# Reading the interface between a nanobody and Helicobacter acylphosphatase

The target is acylphosphatase from Helicobacter: MKKRCEFLIFGKVQGVGFRRFVKYRVDKLNEESKVLSGNVCNLSDGSVRVIAQGEEEALEKLCKILEIGPIKSEVERIQSREIDIDESLNDFEILR

The starting binder is a nanobody, numbered sequentially along its chain: QVQLQESGGGLVQAGGSLRLSCTTSGRTFSIITVSWFRQAPGEEREFVGAIYWASLLTDYADSVKGRFTISRDNAKNTFYLQMNSLKTEDTAVYYCAARGINRRGFSDEPDYWGQGTQVTVSS

Structure prediction before any mutation:
Amino acid sequence: MKKRCEFLIFGKVQGVGFRRFVKYRVDKLNEESKVLSGNVCNLSDGSVRVIAQGEEEALEKLCKILEIGPIKSEVERIQSREIDIDESLNDFEILR
Amino acid sequence: QVQLQESGGGLVQAGGSLRLSCTTSGRTFSIITVSWFRQAPGEEREFVGAIYWASLLTDYADSVKGRFTISRDNAKNTFYLQMNSLKTEDTAVYYCAARGINRRGFSDEPDYWGQGTQVTVSS
Repeated sequence: MKKRCEFLIFGKVQGVGFRRFVKYRVDKLNEESKVLSGNVCNLSDGSVRVIAQGEEEALEKLCKILEIGPIKSEVERIQSREIDIDESLNDFEILR
Repeated sequence: QVQLQESGGGLVQAGGSLRLSCTTSGRTFSIITVSWFRQAPGEEREFVGAIYWASLLTDYADSVKGRFTISRDNAKNTFYLQMNSLKTEDTAVYYCAARGINRRGFSDEPDYWGQGTQVTVSS
């Protein structure tokens, strides 16, 4: 059953290639079939927000990828919540 | 879907050390954090510390910082709470708990709980 989650990533996470890292890793997960859709953006409070939709296992894989982050990042905390499904989501994109 | 079993509790003298274990089973891939809580008689359950499954980043309550350490076994099924420099006020039932991503709203409350293990620190 599909779920849609919002992840908020806190720490040294902006200006370190975090959004490109997330896009790259999601694209790898989507190589055989599209398992995740959504977006990633920087927020004004210095955090990174990832919106992702897919099956629970794919979302769990993504969360663990986000905990690590790119080599220049220092992830200190991740918050997650389930939000309402968006039937129109098809791709995973970087938002400004 | 996730089961947690604590072990290693017992009686120890103040100033001593004790290591608690938390063995996880079931759908353990769903675990995002493992945490320890404690509850003394007549008191509310209190956060002790937590560890992230993938990053191994830890966080601790101020009351235990520097004395307690959380770690994970290389086999990834067992988490430890190493308790050093124990005080009589550390006497409590200690609970292992786990949290996944399945919650609506931003909540730190765990999804799964163990049965608890008694730690008694004598003076």

All structures and binding effects described here are computed, and none is measured.

## Trial 1: S55H

Ser55, in the binder's CDR2 loop, rests against the target's helical Glu67 and forms a backbone hydrogen bond with it. Is there room for histidine?

Result: Predicted affinity decreases sharply, and no reliable bound arrangement emerges. The ring may be too bulky for such a close backbone approach.

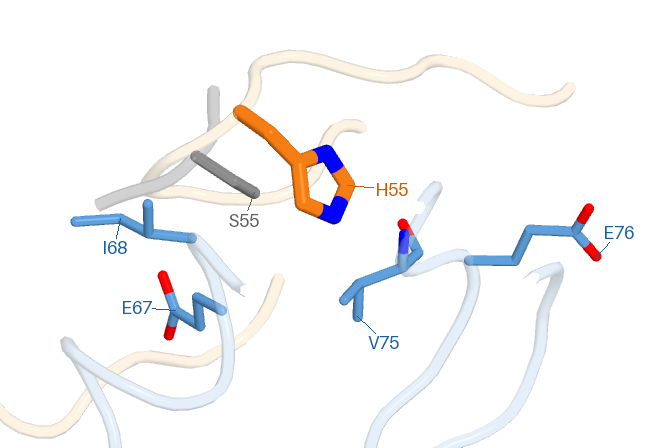
The S55H substitution, with the old side chain gray, the new one orange, and target residues Glu67, Ile68, Val75 and Glu76 blue. These views use one predicted model apiece and draw its polar contacts as dashes; the description keeps to bonds found in a majority of the models.

## Trial 2: Y52I

Tyr52 in CDR2 lies against target Glu67 and hydrogen-bonds to the backbone of target Ile78. What happens with isoleucine in its place?

Result: The variant scores far below the starting design and has no dependable placement on the target. A short, nonpolar side chain probably cannot supply the polar link this site favors.

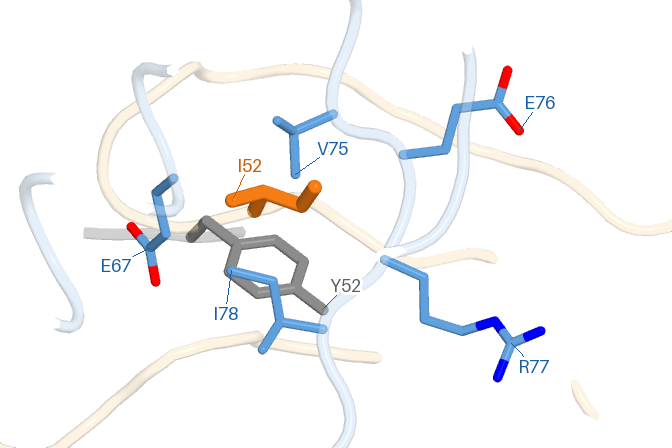
Y52I beside target Glu67 and the stretch from Val75 to Ile78.

## Trial 3: R99L

In the binder's CDR3 loop, Arg99 hydrogen-bonds to Ser80 on a target strand. Can leucine stand in for it?

Result: The modelled interaction gets much weaker, and the binder's position becomes uncertain. Leucine's side chain cannot form hydrogen bonds, which likely costs the loop an anchor.

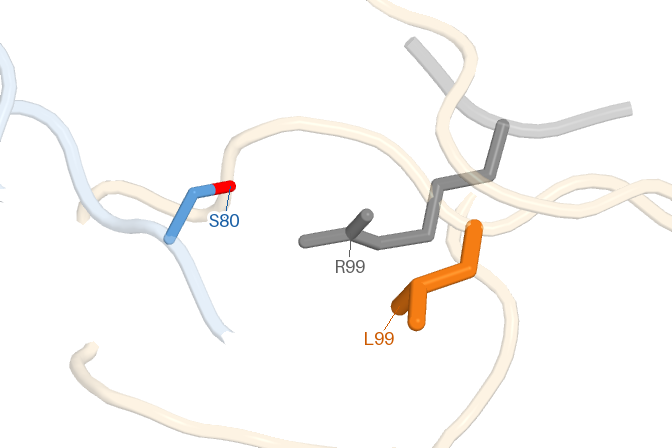
R99L with target Ser80.

## Trial 4: G105E

Gly105 in CDR3 only grazes target Ser80, Arg81 and Glu82. How does the design respond to a glutamate here?

Result: G105E is predicted to boost binding greatly and is carried forward in the best design so far. Glu105 merely brushes target Ser80 and Arg81, so direct contacts do not explain the gain. Longer-range attraction to Arg81 or a less flexible loop might contribute.

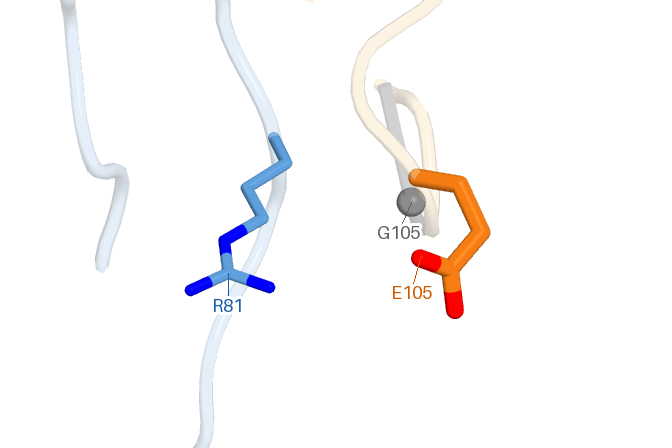
G105E with target Arg81.

## Trial 5: R103Y

Arg103 in CDR3 pairs with target Glu82 through a hydrogen bond between their backbones. Does changing its side chain to tyrosine matter?

Result: The variant is predicted to bind far more weakly than the best design so far. Tyr103 leans on Glu82 without the backbone bond, and hydrogen bonds from binder Ile101 to target Ser80 and binder Asn102 to target Glu56 disappear. The ring seems to shift this part of the loop out of alignment.

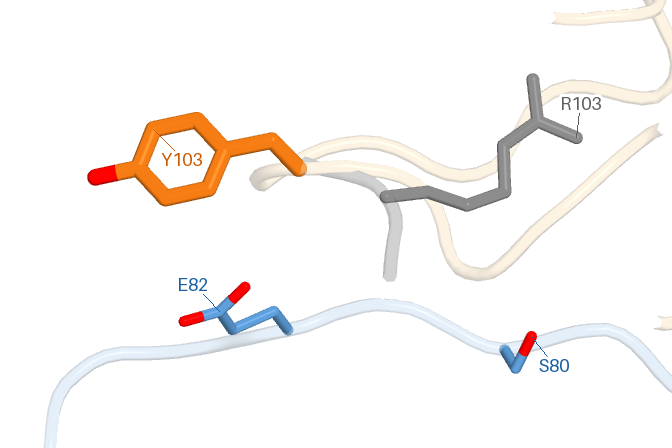
R103Y near target Ser80 and Glu82.

## Trial 6: S30D

Ser30, in the binder's CDR1 loop, sits against the target's helical Glu60. What does aspartate do here?

Result: Predicted affinity decreases steeply, leaving no trustworthy model of the complex. Repulsion between the new carboxylate and Glu60 is a plausible cause.

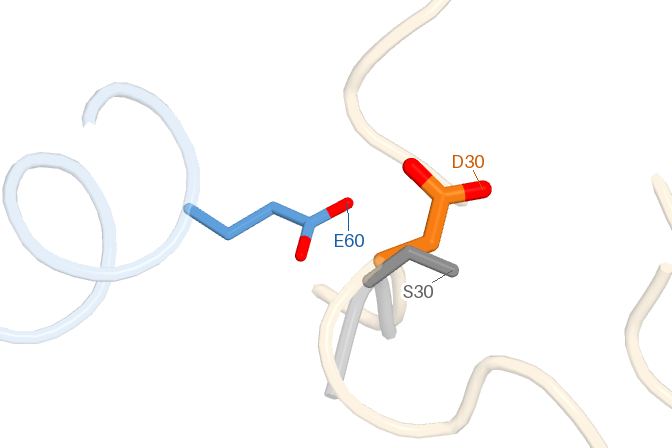
S30D with target Glu60.

## Trial 7: L57R

Leu57 in CDR2 touches Glu76 on a target strand. How does arginine compare?

Result: The variant is predicted to bind more tightly, so L57R joins G105E in the best design so far. Arg57 still lies against Glu76, while binder Asp108 gains a salt bridge with target Arg77. A positive side chain probably suits this acidic spot better than leucine does.

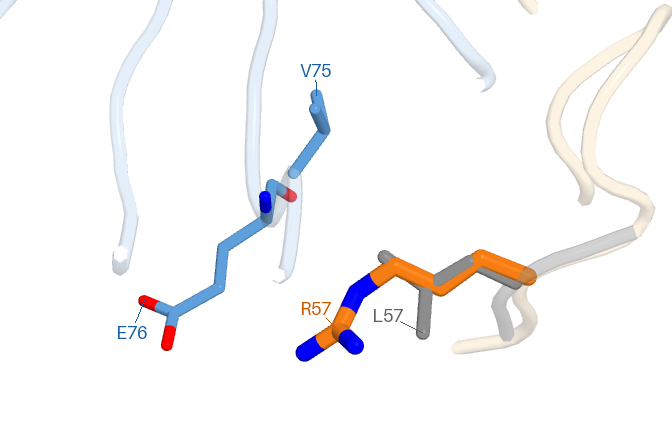
L57R beside target Val75 and Glu76.

## Trial 8: S30F

Binder Ser30 contacts target Glu60 with a very small side chain. What if it becomes a large, uncharged phenylalanine?

Result: S30F scores far below the best design so far. Phe30 only skims target Glu60 and Lys64, and binder Arg27 stops packing against target Glu56. Together with S30D, this suggests a preference for a small, neutral residue.

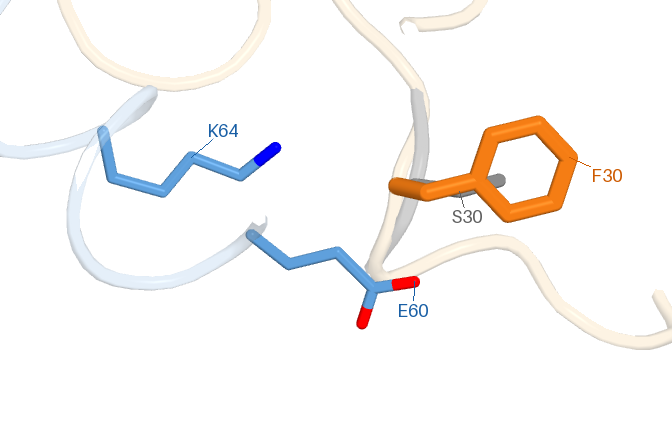
S30F near target Glu60 and Lys64.

## Trial 9: F106S

Phe106 in CDR3 spreads across the target's strands, touching Glu6, Leu8, Gln79, Ser80 and Arg81. What follows from a substitution to serine?

Result: The modelled interaction gets far weaker. Ser106 keeps only faint contact with Gln79, Ser80 and Arg81. CDR1 contacts also rearrange, with binder Arg27 losing its salt bridge to target Glu56. The aromatic ring likely covers a surface that serine is too small to span.

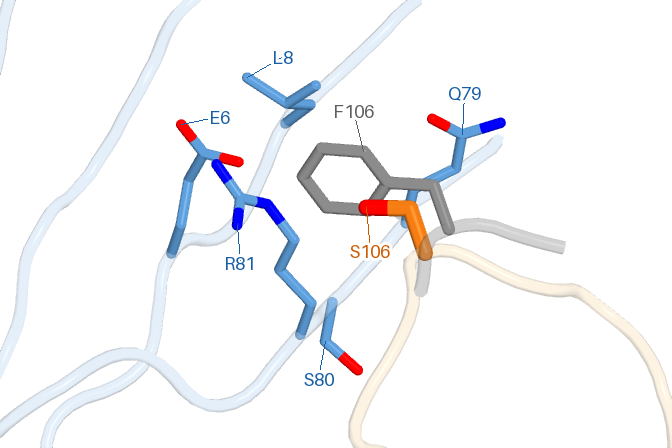
F106S with target Glu6, Leu8, Gln79, Ser80 and Arg81.

## Trial 10: R99Y

In the best design so far, binder Arg99 hydrogen-bonds to the backbone of target Ile78. Can tyrosine, also a hydrogen-bond donor, take that role?

Result: The substitution is predicted to diminish binding severely, and the complex has no convincing arrangement. Since leucine also fares poorly, arginine's reach, flexibility or charge probably matters.

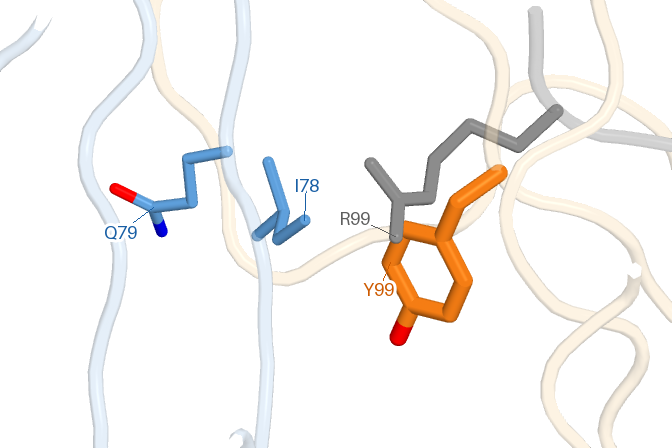
R99Y beside target Ile78 and Gln79.

## Trial 11: R27Y

Arg27 in CDR1 lies along target Glu56 and forms salt bridges with Glu56 and Glu60. How does tyrosine fare beside these acids?

Result: Predicted affinity decreases greatly. Tyr27 touches and hydrogen-bonds to Glu60, but the salt bridges are gone. Links from binder Ile31 to target Lys64 and binder Asp108 to target Arg77 also break. A neutral hydrogen bond appears to be a poor replacement for charge pairing here.

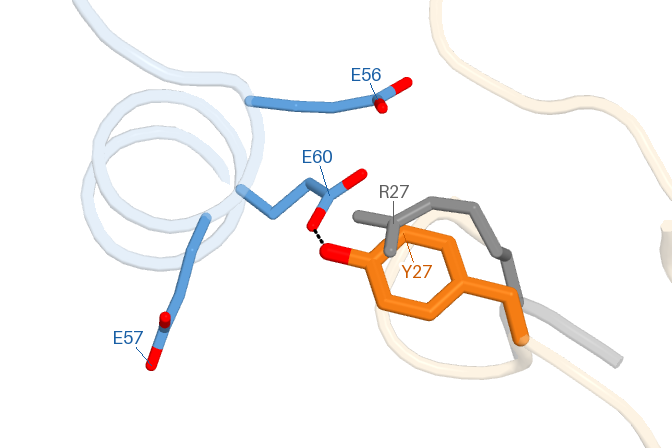
R27Y with target Glu56, Glu57 and Glu60.

## Trial 12: R27S

What if binder Arg27, the partner of target Glu56 and Glu60, becomes a small, polar serine?

Result: This variant scores far below the best design so far. Ser27 makes no lasting contact with the target, binder Ile101 leaves target Leu59, and binder Asn102 loses its hydrogen bond to Glu56. Both substitutions at this position point to a need for length and positive charge.

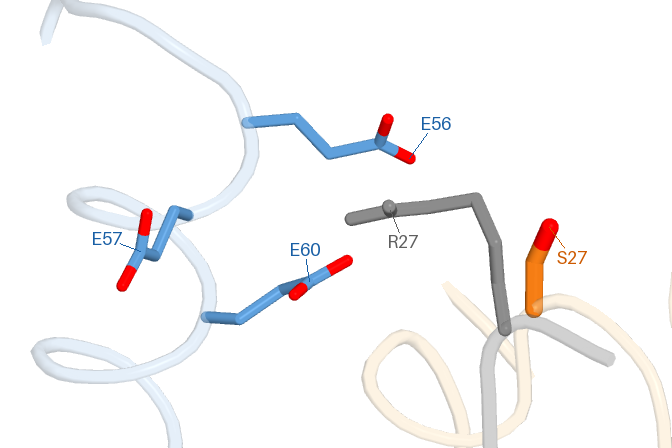
R27S with target Glu56, Glu57 and Glu60.

## Trial 13: W53R

Trp53 in CDR2 rests on the target's helical Lys64. What is the effect of arginine here?

Result: The binder is predicted to bind much more weakly. Arg53 places a positive charge close to Lys64, and binder Phe29 and Ser30 lose packing against the helix. Repulsion probably replaces the favorable fit of an aromatic ring against lysine.

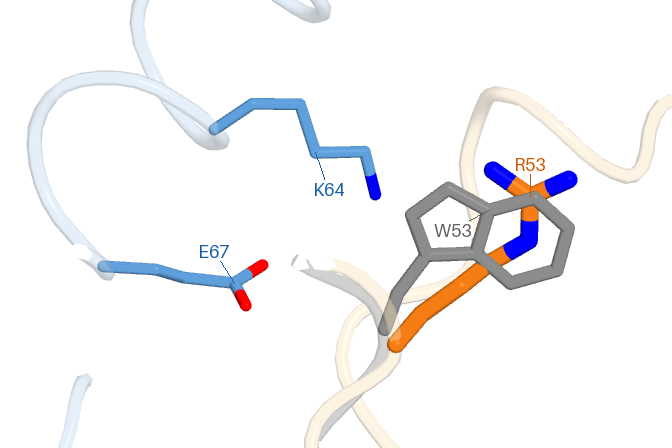
W53R near target Lys64 and Glu67.

## Trial 14: Y52K

Binder Tyr52 spans target Glu67 and the backbone of Ile78. What does lysine make of this position?

Result: Predicted affinity is about unchanged, and Tyr52 stays. Lys52 keeps the packing on Glu67 and trades the Ile78 hydrogen bond for a salt bridge with Glu67, while other contacts come and go across the interface. Unlike isoleucine, both tyrosine and lysine are long and end in a polar group, which may be what counts.

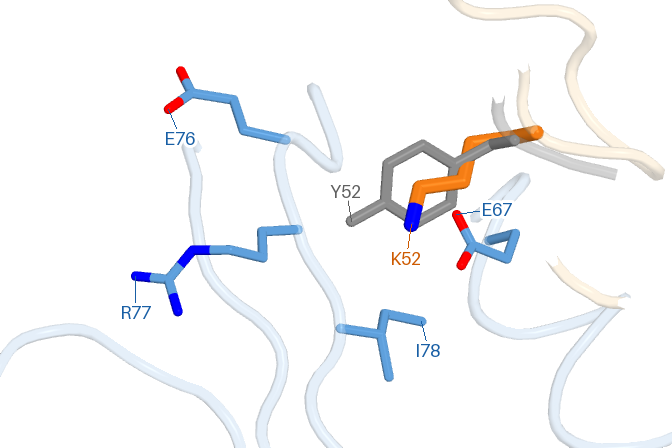
Y52K with target Glu67, Glu76, Arg77 and Ile78.

## Trial 15: S107H

Ser107 in CDR3 makes a backbone hydrogen bond to Gln79 on a target strand. Does histidine change anything?

Result: The modelled interaction gets weaker. His107 keeps the backbone bond, but neighboring binder Asp108 loses its salt bridge with target Arg77. The larger side chain may disturb its neighbor's position.

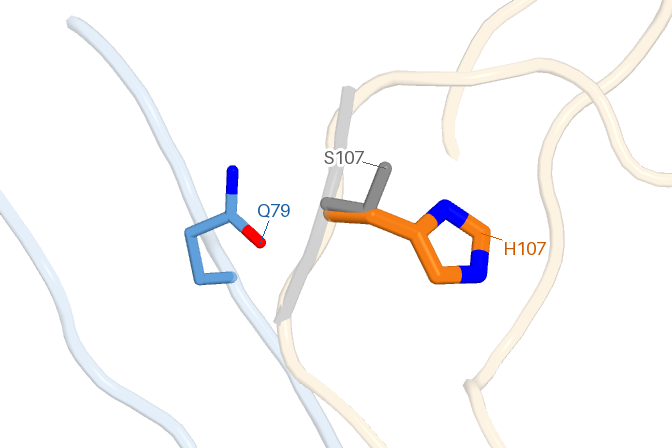
S107H with target Gln79.

## Trial 16: N102F

Asn102 in CDR3 hydrogen-bonds to target Glu56. What comes of exchanging its amide for a phenylalanine ring?

Result: Predicted affinity increases, and N102F is kept alongside G105E and L57R. Phe102 nestles against target Lys3, Cys5, Glu56, Leu59 and Glu60, although binder Ile101 loses touch with Leu59. Broad packing between strand and helix likely outweighs the lost hydrogen bond, since even charged residues offer nonpolar stems to a ring.

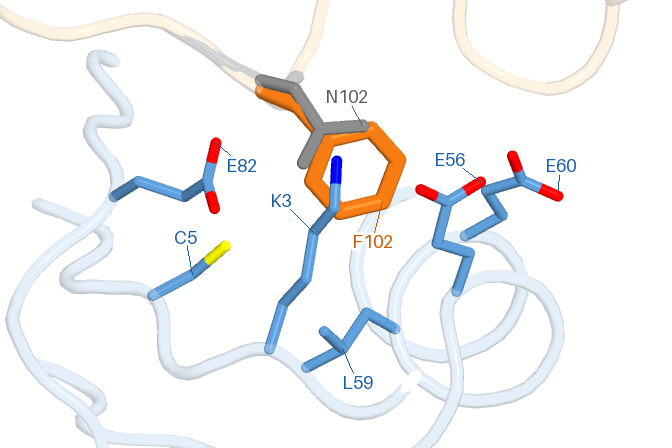
N102F among target Lys3, Cys5, Glu56, Leu59, Glu60 and Glu82.

## Trial 17: F29L

Phe29 in CDR1 lies across target Glu60, Lys61 and Lys64 and makes a backbone hydrogen bond to Lys64. How does leucine perform in its place?

Result: F29L scores about level with the best design so far and is not adopted. Leu29 retains the Glu60 contact and the backbone bond, suggesting that packing against the lysines adds little.

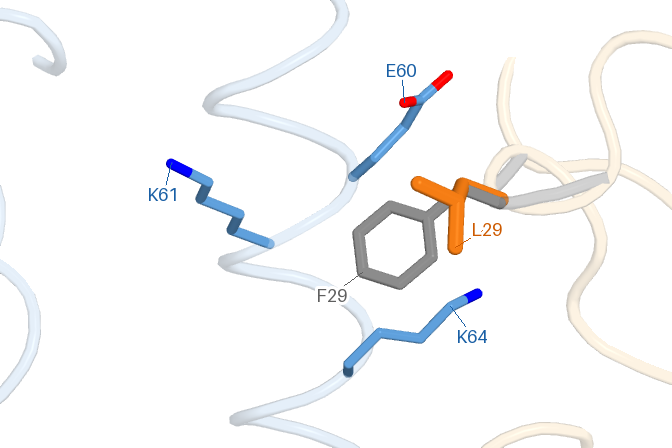
F29L beside target Glu60, Lys61 and Lys64.

## Trial 18: F29S

What if binder Phe29, with its ring on target Glu60, Lys61 and Lys64, shrinks to serine?

Result: Predicted binding stays much the same, and Phe29 remains. Ser29 hydrogen-bonds to Glu60 and preserves the backbone bond to Lys64, though binder Ile31 and Trp53 lose their Lys64 contacts. The backbone bond, shared by every residue tried here, may matter more than the side chain.

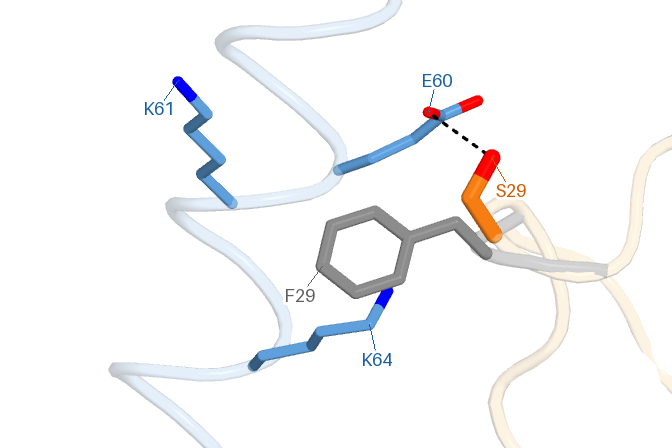
F29S beside target Glu60, Lys61 and Lys64.

## What this target wants from a binder

The best design of the series carries L57R+N102F+G105E and is predicted to bind far more tightly than the start, with a confidently modelled interface.

Its sequence is: QVQLQESGGGLVQAGGSLRLSCTTSGRTFSIITVSWFRQAPGEEREFVGAIYWASLRTDYADSVKGRFTISRDNAKNTFYLQMNSLKTEDTAVYYCAARGIFRREFSDEPDYWGQGTQVTVSS

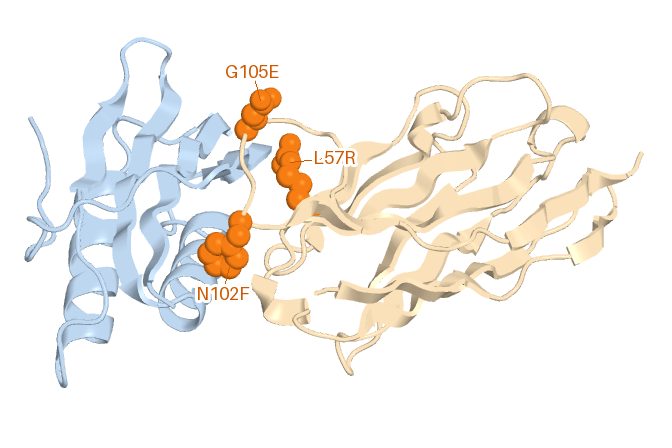
The whole final complex, with the target pale blue, the binder pale orange and the side chains of L57R+N102F+G105E as orange spheres.

Along the target's helical surface, the predictions favor matching the local charge. Binder Arg27 pairs with target Glu56 and Glu60, while aromatic Trp53 covers target Lys64. Binder position 52 suits a long side chain with a polar end, either tyrosine or lysine, beside target Glu67. Small serines are preferred at binder positions 30 and 55, whereas position 29 tolerates phenylalanine, leucine or serine.

Toward the target's strands, the predictions favor phenylalanine at binder positions 102 and 106, with Arg99 and the backbones of Ile101, Arg103 and Ser107 securing CDR3 through hydrogen bonds. Arginine suits binder position 57, where in the final model it forms a salt bridge with target Glu74 and hydrogen-bonds to the backbone of target Glu76. Glutamate is strongly favored over glycine at binder position 105, for reasons the contacts leave open.

The predictions argue against placing like charges beside target Glu60 or Lys64, giving up the binder's arginines at 27, 99 or 103, removing its ring at 106, shortening position 52 to a nonpolar residue, or adding bulk at 30, 55 or 107.